Biochemist: The target is M949_RS01915, a surface polysaccharide biosynthesis protein from Mucilaginibacter: MRYKFTILLFLALLSSQLSKAQTYVKEILHDKVPVAFTGKLIDAYEFKDAAGLHLYILTKTEETSKVSIFGFGYTQHNGVFVKDWEIRDFSDLGILLRYTYTKIIDIDKDGLLESIFVYQLDPDRGDGSTWKMMVHYKNVKYVFRVHVPELDEDEYSVKWDKSFETLPKSVRKYLIDYWNMVADKEDLKGRYVLTDKIK

The starting nanobody, numbered sequentially, is: QVQLVESGGGLVQAGGSLRLSCAASGFTISSYIGYWYRQAPGKEREWVAAISSDSDIIRYADSVKGRFTISRDNAKNTVYLQMNSLKPEDTAVYYCNVLRLRPRGGPDNYWGQGTQVTVSA

A model of the two together, with the target as the first chain:
């Protein structure tokens, strides 16, 4: 039957298209995290890209005199998750995780996903606080730092890692726009805005 | 020793087709992501296409989607770019790149020397 053969060929072609994997990011619950981790879980993500299956895990510990945060990135090799990188920071005076600004996305559309992690050191300290934006691009860490003094006349800083210029233009533009969105939402105006000074 | 070598470039009229090959020697690409990039005169190098090590994830730049097809043959240690419906705007040096993420430090990656593609009006 000609229409049966045509239908079978069409279904085979459709099945071939549907069998191709897609990149994805999904948040996973505590009881679904397949690795041991230190501290209290804040967020966990499973994601897939051209390099395979990954985990991104954020945790926090609170001790009497120290708050510590951890970010862990994993890639699965032969069914086993291997840690690719770790973010670790601490403060005697507190850390505020800005987890709503955490993002896993393919910025330059090359099939590898990037991660952005934002947090604030010493948020209630009388001499100001420090914002950090940690970016992993192809497992390399890039760090952006902003010091916000308590008084406007005191010393401030906005510092991007010198290696920022090694990132692709599209990635640099996205990260500039991303920080400026955070700065706008957090009422960090004027001198805390990032511009592309690379010419 | 360790190298990537592109081939298959040349001069072709608009609307024509070319197939680029990128052959690896001195190492095995089966665990690497395959990439094609291109650089037109006076422009920055731009990403064109990506293929995961098992061909499960494939991506294209918007400017080539529907016209170009990336593929690989791990048994032949080779990545391919089939370029159809070529336009003068596709004129560039095309570079092969293979990349593998590492647990520490930067990625493990290799670049080819490039092959010229020229599309005449």
């Amino acid at each position: 039957m000609r229409y049966k053969f045509t239908i079978l060929l069409f279904l085979a072609l459709l099945s071939s298209q549907l069998s191709k994997a897609q990149t994805y990011v999904k948040e996973i619950l505590h009881d679904k995290v397949p690795v041991a981790f230190t501290g209290k879980l804040i967020d966990a993500y499973e994601f897939k890209d051209a390099a395979g299956l990954h985990l991104y895990i954020l945790t926090k510990t609170e001790e009497t005199s120290k708050v510590s945060i951890f970010g862990f990135g994993y890639t699965q090799h032969n069914g086993v998750f291997v840690k690719d990188w770790e973010i670790r920071d601490f403060s005697d005076l507190g850390i505020l995780l800005r987890y709503t600004y955490t993002k896993i996305i393919d910025i330059d559309k090359d099939g590898l996903l990037e991660s952005i992690f934002v947090y604030q050191l010493d948020p209630d300290r009388g001499d100001g606080s420090t914002w950090k934006m940690m970016v992993h691009y192809k497992n390399v860490k890039y760090v952006f730092r902003v010091h916000v003094p308590e008084l406007d006349e005191d010393e401030y800083s906005v510092k991007w890692d010198k290696s920022f210029e090694t990132l692709p233009k599209s990635v640099r533009k996205y990260l500039i726009d991303y920080w400026n969105m955070v700065a706008d939402k957090e009422d960090l105006k004027g001198r805390y805005v990032l511009t592309d000074k690379i010419k | 020793q360790v190298q990537l070598v592109e081939s298959g470039g040349g001069l072709v009229q608009a609307g024509g087709s070319l197939r680029l090959s990128c052959a690896a020697s001195g190492f095995t690409i089966s665990s690497y992501i395959g990439y094609w990039y291109r650089q037109a005169p006076g422009k920055e190098r731009e990403w064109v296409a990506a293929i995961s090590s098992d061909s499960d994830i494939i991506r294209y730049a918007d400017s080539v989607k529907g016209r170009f097809t990336i593929s690989r043959d791990n048994a032949k240690n080779t990545v391919y770019l089939q370029m159809n419906s070529l336009k003068p705007e596709d004129t560039a040096v095309y570079y092969c790149n293979v990349l593998r993420l590492r647990p520490r430090g930067g990625p493990d990656n290799y670049w080819g020397q490039g092959t010229q593609v020229t599309v005449s009006a």

Structural biologist: All structures and binding changes here are computed, not measured.

Biochemist: Could R102I, in CDR3, give the binder a tighter hold?

Structural biologist: No, a far looser one is predicted. R102's backbone hydrogen-bonds to target N139, while the variant has no reliable pose. Isoleucine keeps that backbone group, so its branching or lack of charge may be responsible.

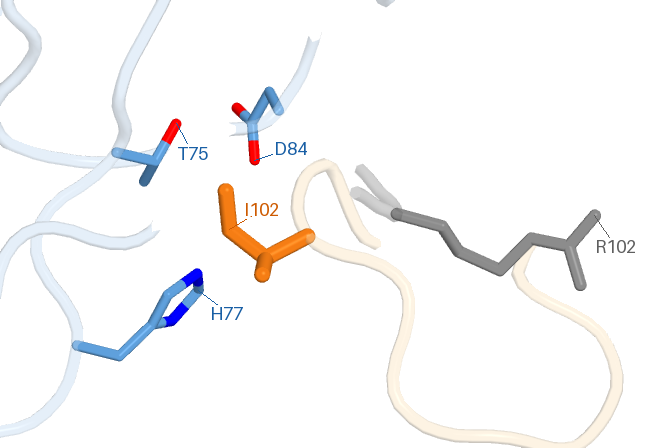
R102I overlaid on the parent pose near target T75, H77 and D84, with old side chains gray, new ones orange and target residues blue. Each close-up shows one of several predicted models, with close polar atoms joined by dashes; the text follows the consensus of the predictions, so the two can differ.

Biochemist: If Y35F, A50S and G106L were the only differences, would binding remain the same?

Structural biologist: No, predicted binding increases. In CDR1, F35 gives up tyrosine's hydrogen bond to target D110's backbone but packs against D110 and L112. In CDR2, S50's hydroxyl can supply a replacement, bonding to that backbone where alanine only grazed D110. Position 106 still just brushes target V140. Binder Y37, P103 and R104 gain contacts, while R102 loses its bond. The credit is shared, and all three edits enter the parent sequence.

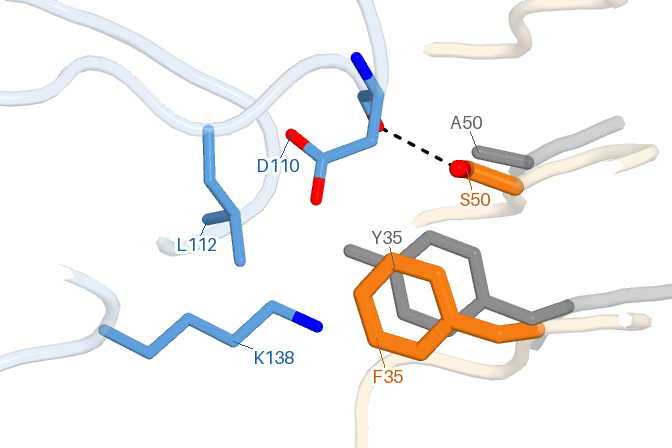
Y35F and A50S with target D110, L112 and K138.

Biochemist: What is the expected outcome of I57K, R59T and R104H?

Structural biologist: Probably greatly diminished binding, with no dependable pose. In the parent sequence, I57 lies against target A21, K48, D49 and A50, R59 against D110, and R104 pairs its backbone with K83 and D84. Lysine beside K48 might be repelled, but the edits can't be separated.

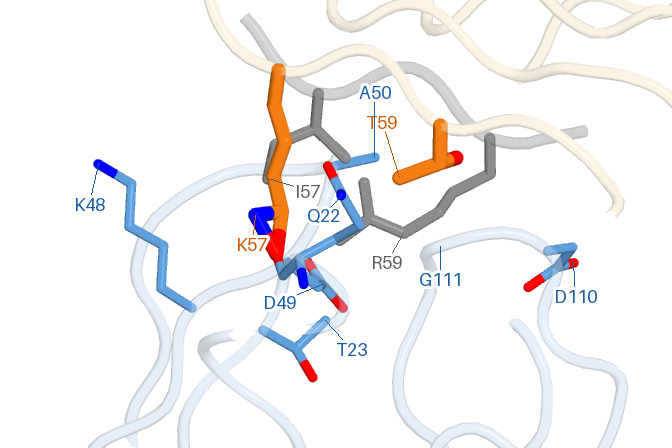
I57K and R59T with target K48, D49, A50 and D110.

Biochemist: Could S50D tighten the hold?

Structural biologist: No, the predicted hold is far looser, and the pose uncertain. Serine bonds to target D110's backbone. Aspartate presumably can't donate that hydrogen bond, and brings negative charge to an acidic loop.

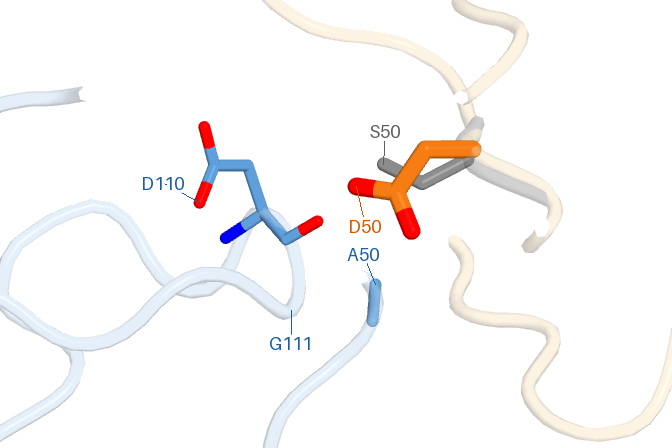
S50D overlaid on the parent pose near target A50, D110 and G111.

Biochemist: With only L101Y changed, in CDR3, would binding stay the same?

Structural biologist: No, it is predicted to increase. Leucine touches target A51 and N139; tyrosine keeps both and adds H54 and K138. The broader ring probably fills this site more completely. Y101 joins the parent sequence.

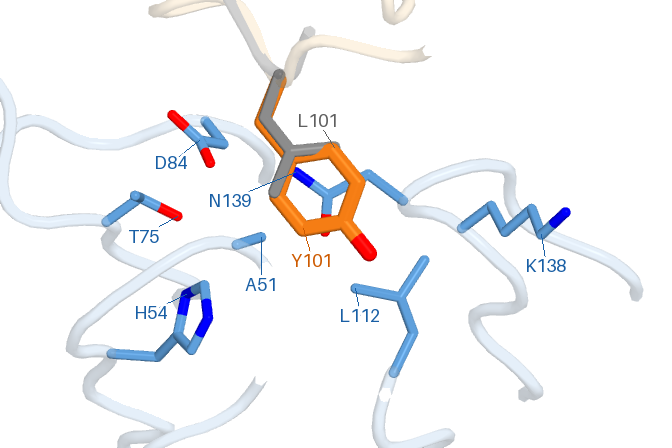
L101Y with target A51, H54, K138 and N139.

Biochemist: What should we expect from reverting position 35 with F35Y?

Structural biologist: Probably diminished binding. Tyrosine hydrogen-bonds to target D110 but loses phenylalanine's contact with L112. With S50 already bonding to this loop, a purely nonpolar ring seems more useful. F35 stays.

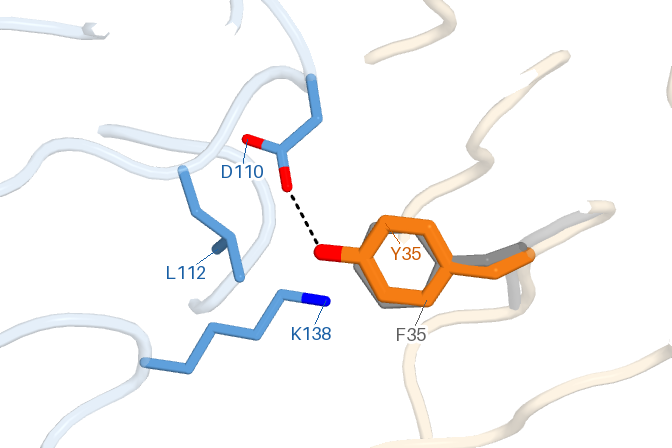
F35Y with target D110, L112 and K138.

Biochemist: Could D56E, in CDR2, strengthen the grip?

Structural biologist: No, the modelled grip stays similar. Aspartate touches target K20 and forms a salt bridge with K48, whereas the longer glutamate only skims K20 and A21. That bridge apparently contributes little overall. D56 remains.

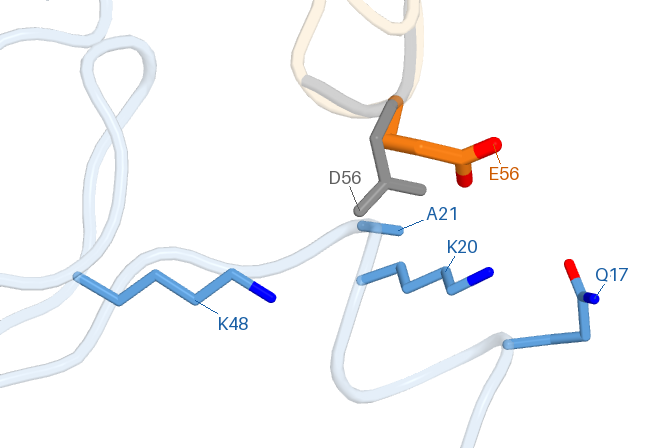
D56E with target K20, A21 and K48.

Biochemist: If F35W were the sole difference, would binding be unchanged?

Structural biologist: No, predicted binding decreases. Tryptophan keeps target D110 and L112, adds K138 and bonds to D110's backbone. Binder Y101 gains L112, while R59 loses D110. The bulk may disturb its neighbours, but the contacts don't clearly explain the drop.

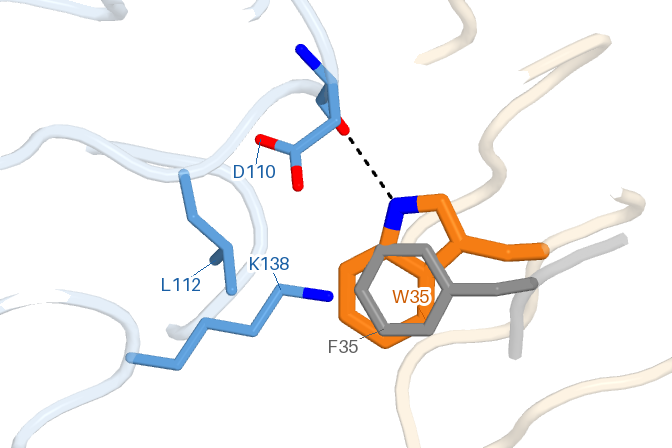
F35W with target D110, L112 and K138.

Biochemist: What is the likely outcome of D56E, I57L and P107R?

Structural biologist: Much weaker predicted binding. E56 trades target K20 and K48 for a backbone bond to A21. L57 keeps isoleucine's contacts and adds Q22. In CDR3, R107 keeps target V140 but loses N139. Since D56E alone is neutral, suspicion falls on the other edits or the combination.

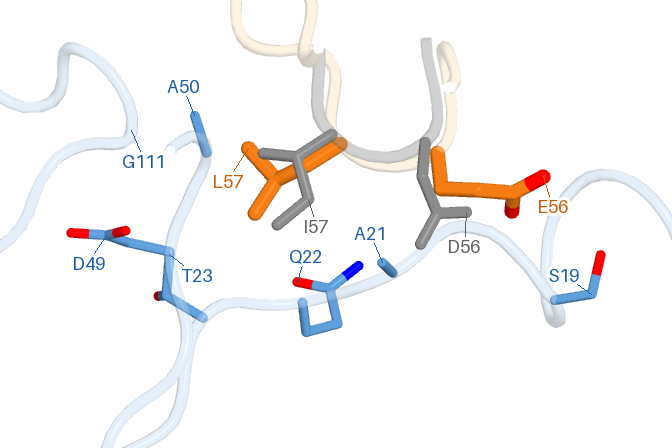
I57L and D56E with target A21, Q22, T23, D49 and A50.

Biochemist: Could D56T give a firmer hold?

Structural biologist: No, a similar one is predicted. Threonine exchanges the contacts with target K20 and K48 for a backbone bond to A21, and binder E44 leaves target K169. Negative charge at 56 looks dispensable. The parent sequence is unchanged.

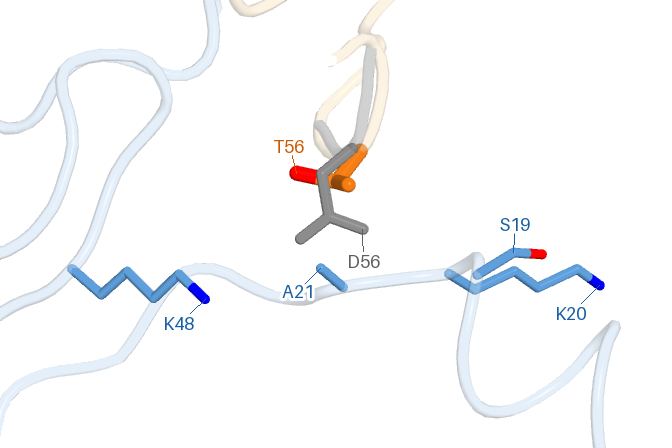
D56T with target K20, A21 and K48.

Biochemist: Would binding stay level with R59G, Y101M and L106I?

Structural biologist: No, it falls sharply in the prediction. G59 loses target D110, M101 loses A51 and H54, and I106 loses a faint touch on V140. Binder P103 and R104 also shed contacts, though D56 and I57 gain some. Removing the ring plausibly loosens CDR3, but no edit is isolated.

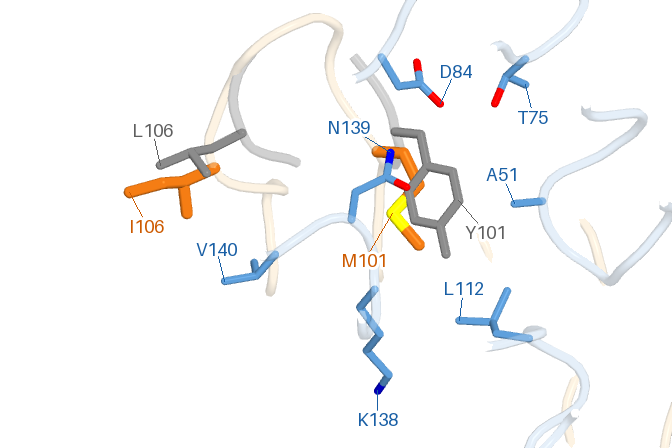
Y101M and L106I with target A51, K138, N139 and V140.

Biochemist: What do the predictions say about F35Y, L99V and Y101N?

Structural biologist: Probably far weaker binding, without a trustworthy pose. F35Y is already unfavorable alone. Binder L99 and Y101 both rest against target K138, and shrinking them together may leave that surface poorly covered.

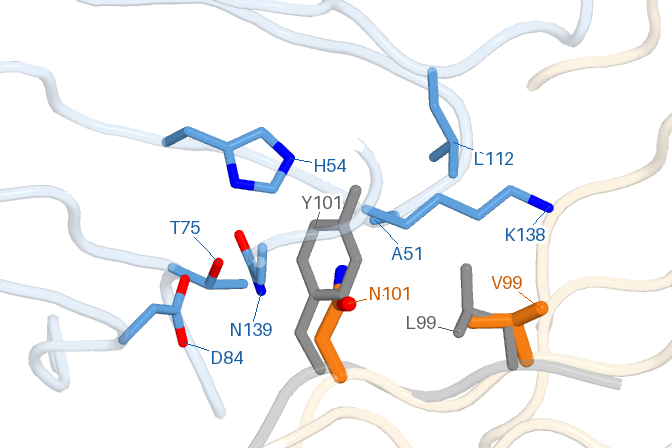
Y101N and L99V with target A51, H54, K138 and N139.

Biochemist: Could R102K improve the hold?

Structural biologist: No, the computed hold is similar, so R102 stays. Arginine grazes target H77 and D84, lysine only D84, and binder I57 picks up target A21. Given isoleucine's result in the starting design, a flexible, positive side chain may suit this position despite its sparse contacts.

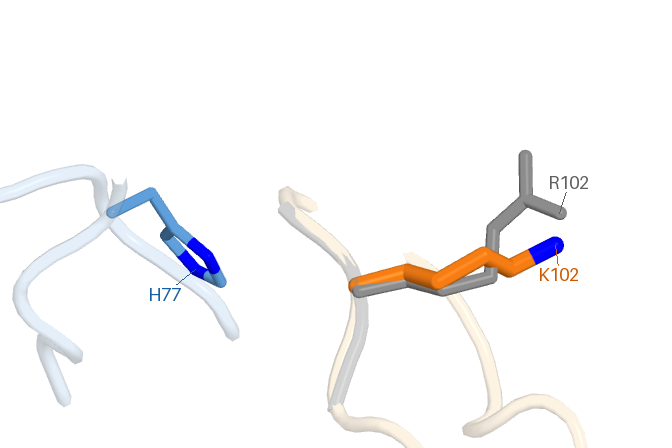
R102K with target H77.

Biochemist: If I33V, F35Y and L106G were the only changes, would binding be the same?

Structural biologist: No, it is expected to decrease. In CDR1, the shorter V33 keeps target A50 and A51 but loses L112. Y35 bonds to D110, here retaining L112, and G106 no longer brushes V140. F35Y is unfavorable alone, so the others' effects are unclear.

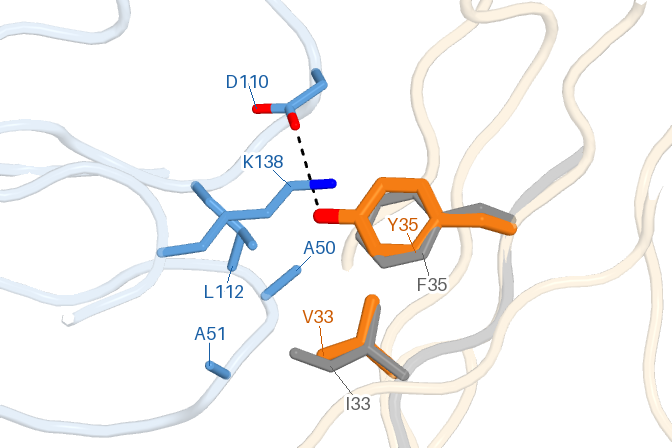
I33V and F35Y with target A50, A51, D110 and L112.

Biochemist: What is the expected result of S50D, D56G and L99W?

Structural biologist: Probably much poorer binding, with no convincing pose. In the parent sequence, these positions meet target D110, K20 and K48, and K138, respectively. S50D alone causes a comparable loss, so we learn little about G56 or W99.

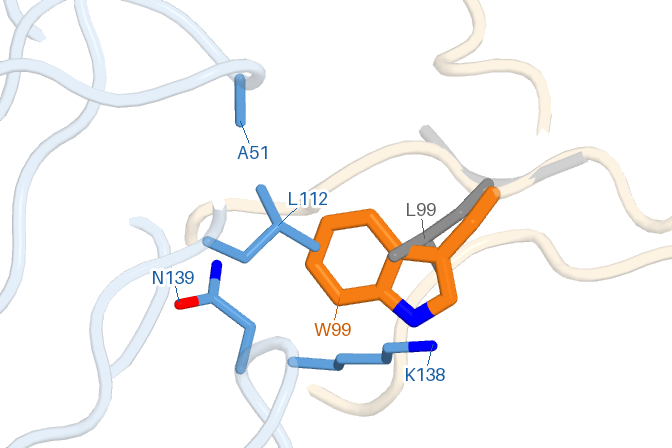
L99W overlaid on the parent pose near target A51, L112, K138 and N139.

Biochemist: Could G105N, in CDR3, make the grip tighter?

Structural biologist: No, the predicted grip is looser. Glycine makes a backbone-to-backbone hydrogen bond with target D84, which asparagine hardly reaches, although binder I57 gains target K48. Glycine's flexibility probably lets the loop line up with that strand.

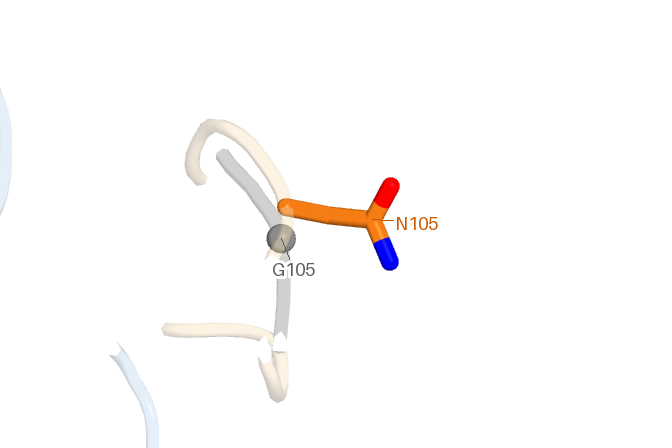
G105N, with no target residue near enough to draw.

Biochemist: With S52L alone, in CDR2, would binding remain the same?

Structural biologist: No, a large decrease is predicted. Serine sits against target A50, and leucine adds A51. However, binder I33 loses target L112, D56 its bridge to K48, and R59 its contact with D110. The larger side chain seems to wedge the surfaces apart.

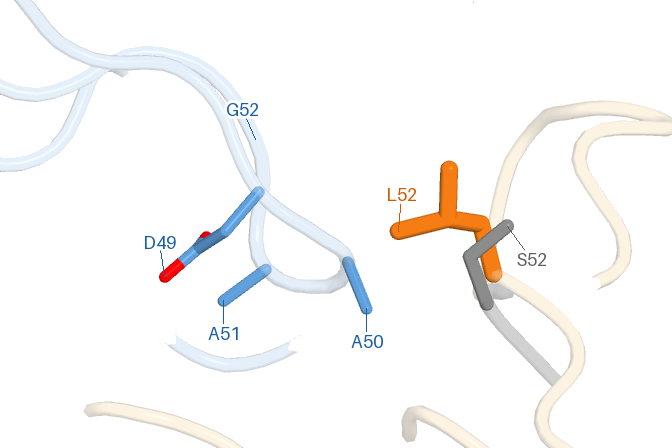
S52L with target D49, A50, A51 and G52.

Biochemist: Which design comes out best?

Structural biologist: The one carrying Y35F, A50S, L101Y and G106L, which is predicted to bind far better than the start, with a confidently modelled interface: QVQLVESGGGLVQAGGSLRLSCAASGFTISSYIGFWYRQAPGKEREWVASISSDSDIIRYADSVKGRFTISRDNAKNTVYLQMNSLKPEDTAVYYCNVLRYRPRGLPDNYWGQGTQVTVSA

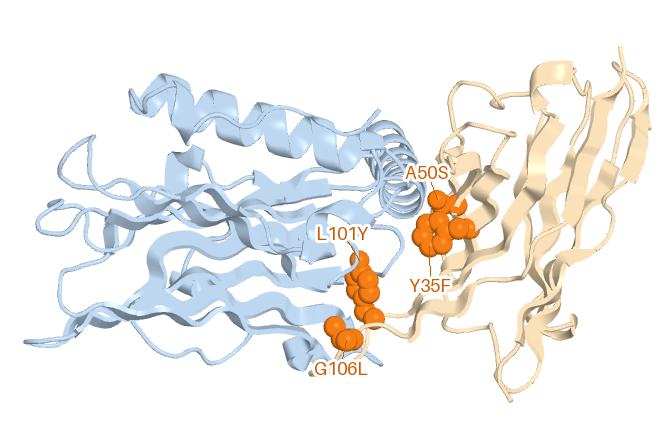
The final complex, with the target pale blue, the binder pale orange and the changed side chains as orange spheres.

Biochemist: So what does this target want from a binder?

Structural biologist: Around the target's D110 and L112, the predictions favor phenylalanine at binder position 35 and a small hydrogen-bond donor, serine, at 50, flanked by I33, W47 and R59. Against the target's A50 they favor a small residue at 52, with I57 packing alongside.

In CDR3, they favor tyrosine at 101, spanning target A51, H54, K138 and N139, while binder L99 and Y37 also engage K138. Glycine suits 105, where it and R104 pair backbones with target D84 and K83. Position 102 accepts arginine or lysine, and 56 accepts aspartate, glutamate or threonine.

They disfavor aspartate at 50, leucine at 52, isoleucine at 102, asparagine at 105, and tyrosine or tryptophan at 35. Added bulk is predicted to help where there appears to be room, as at 101, and to hurt where it displaces neighbouring contacts.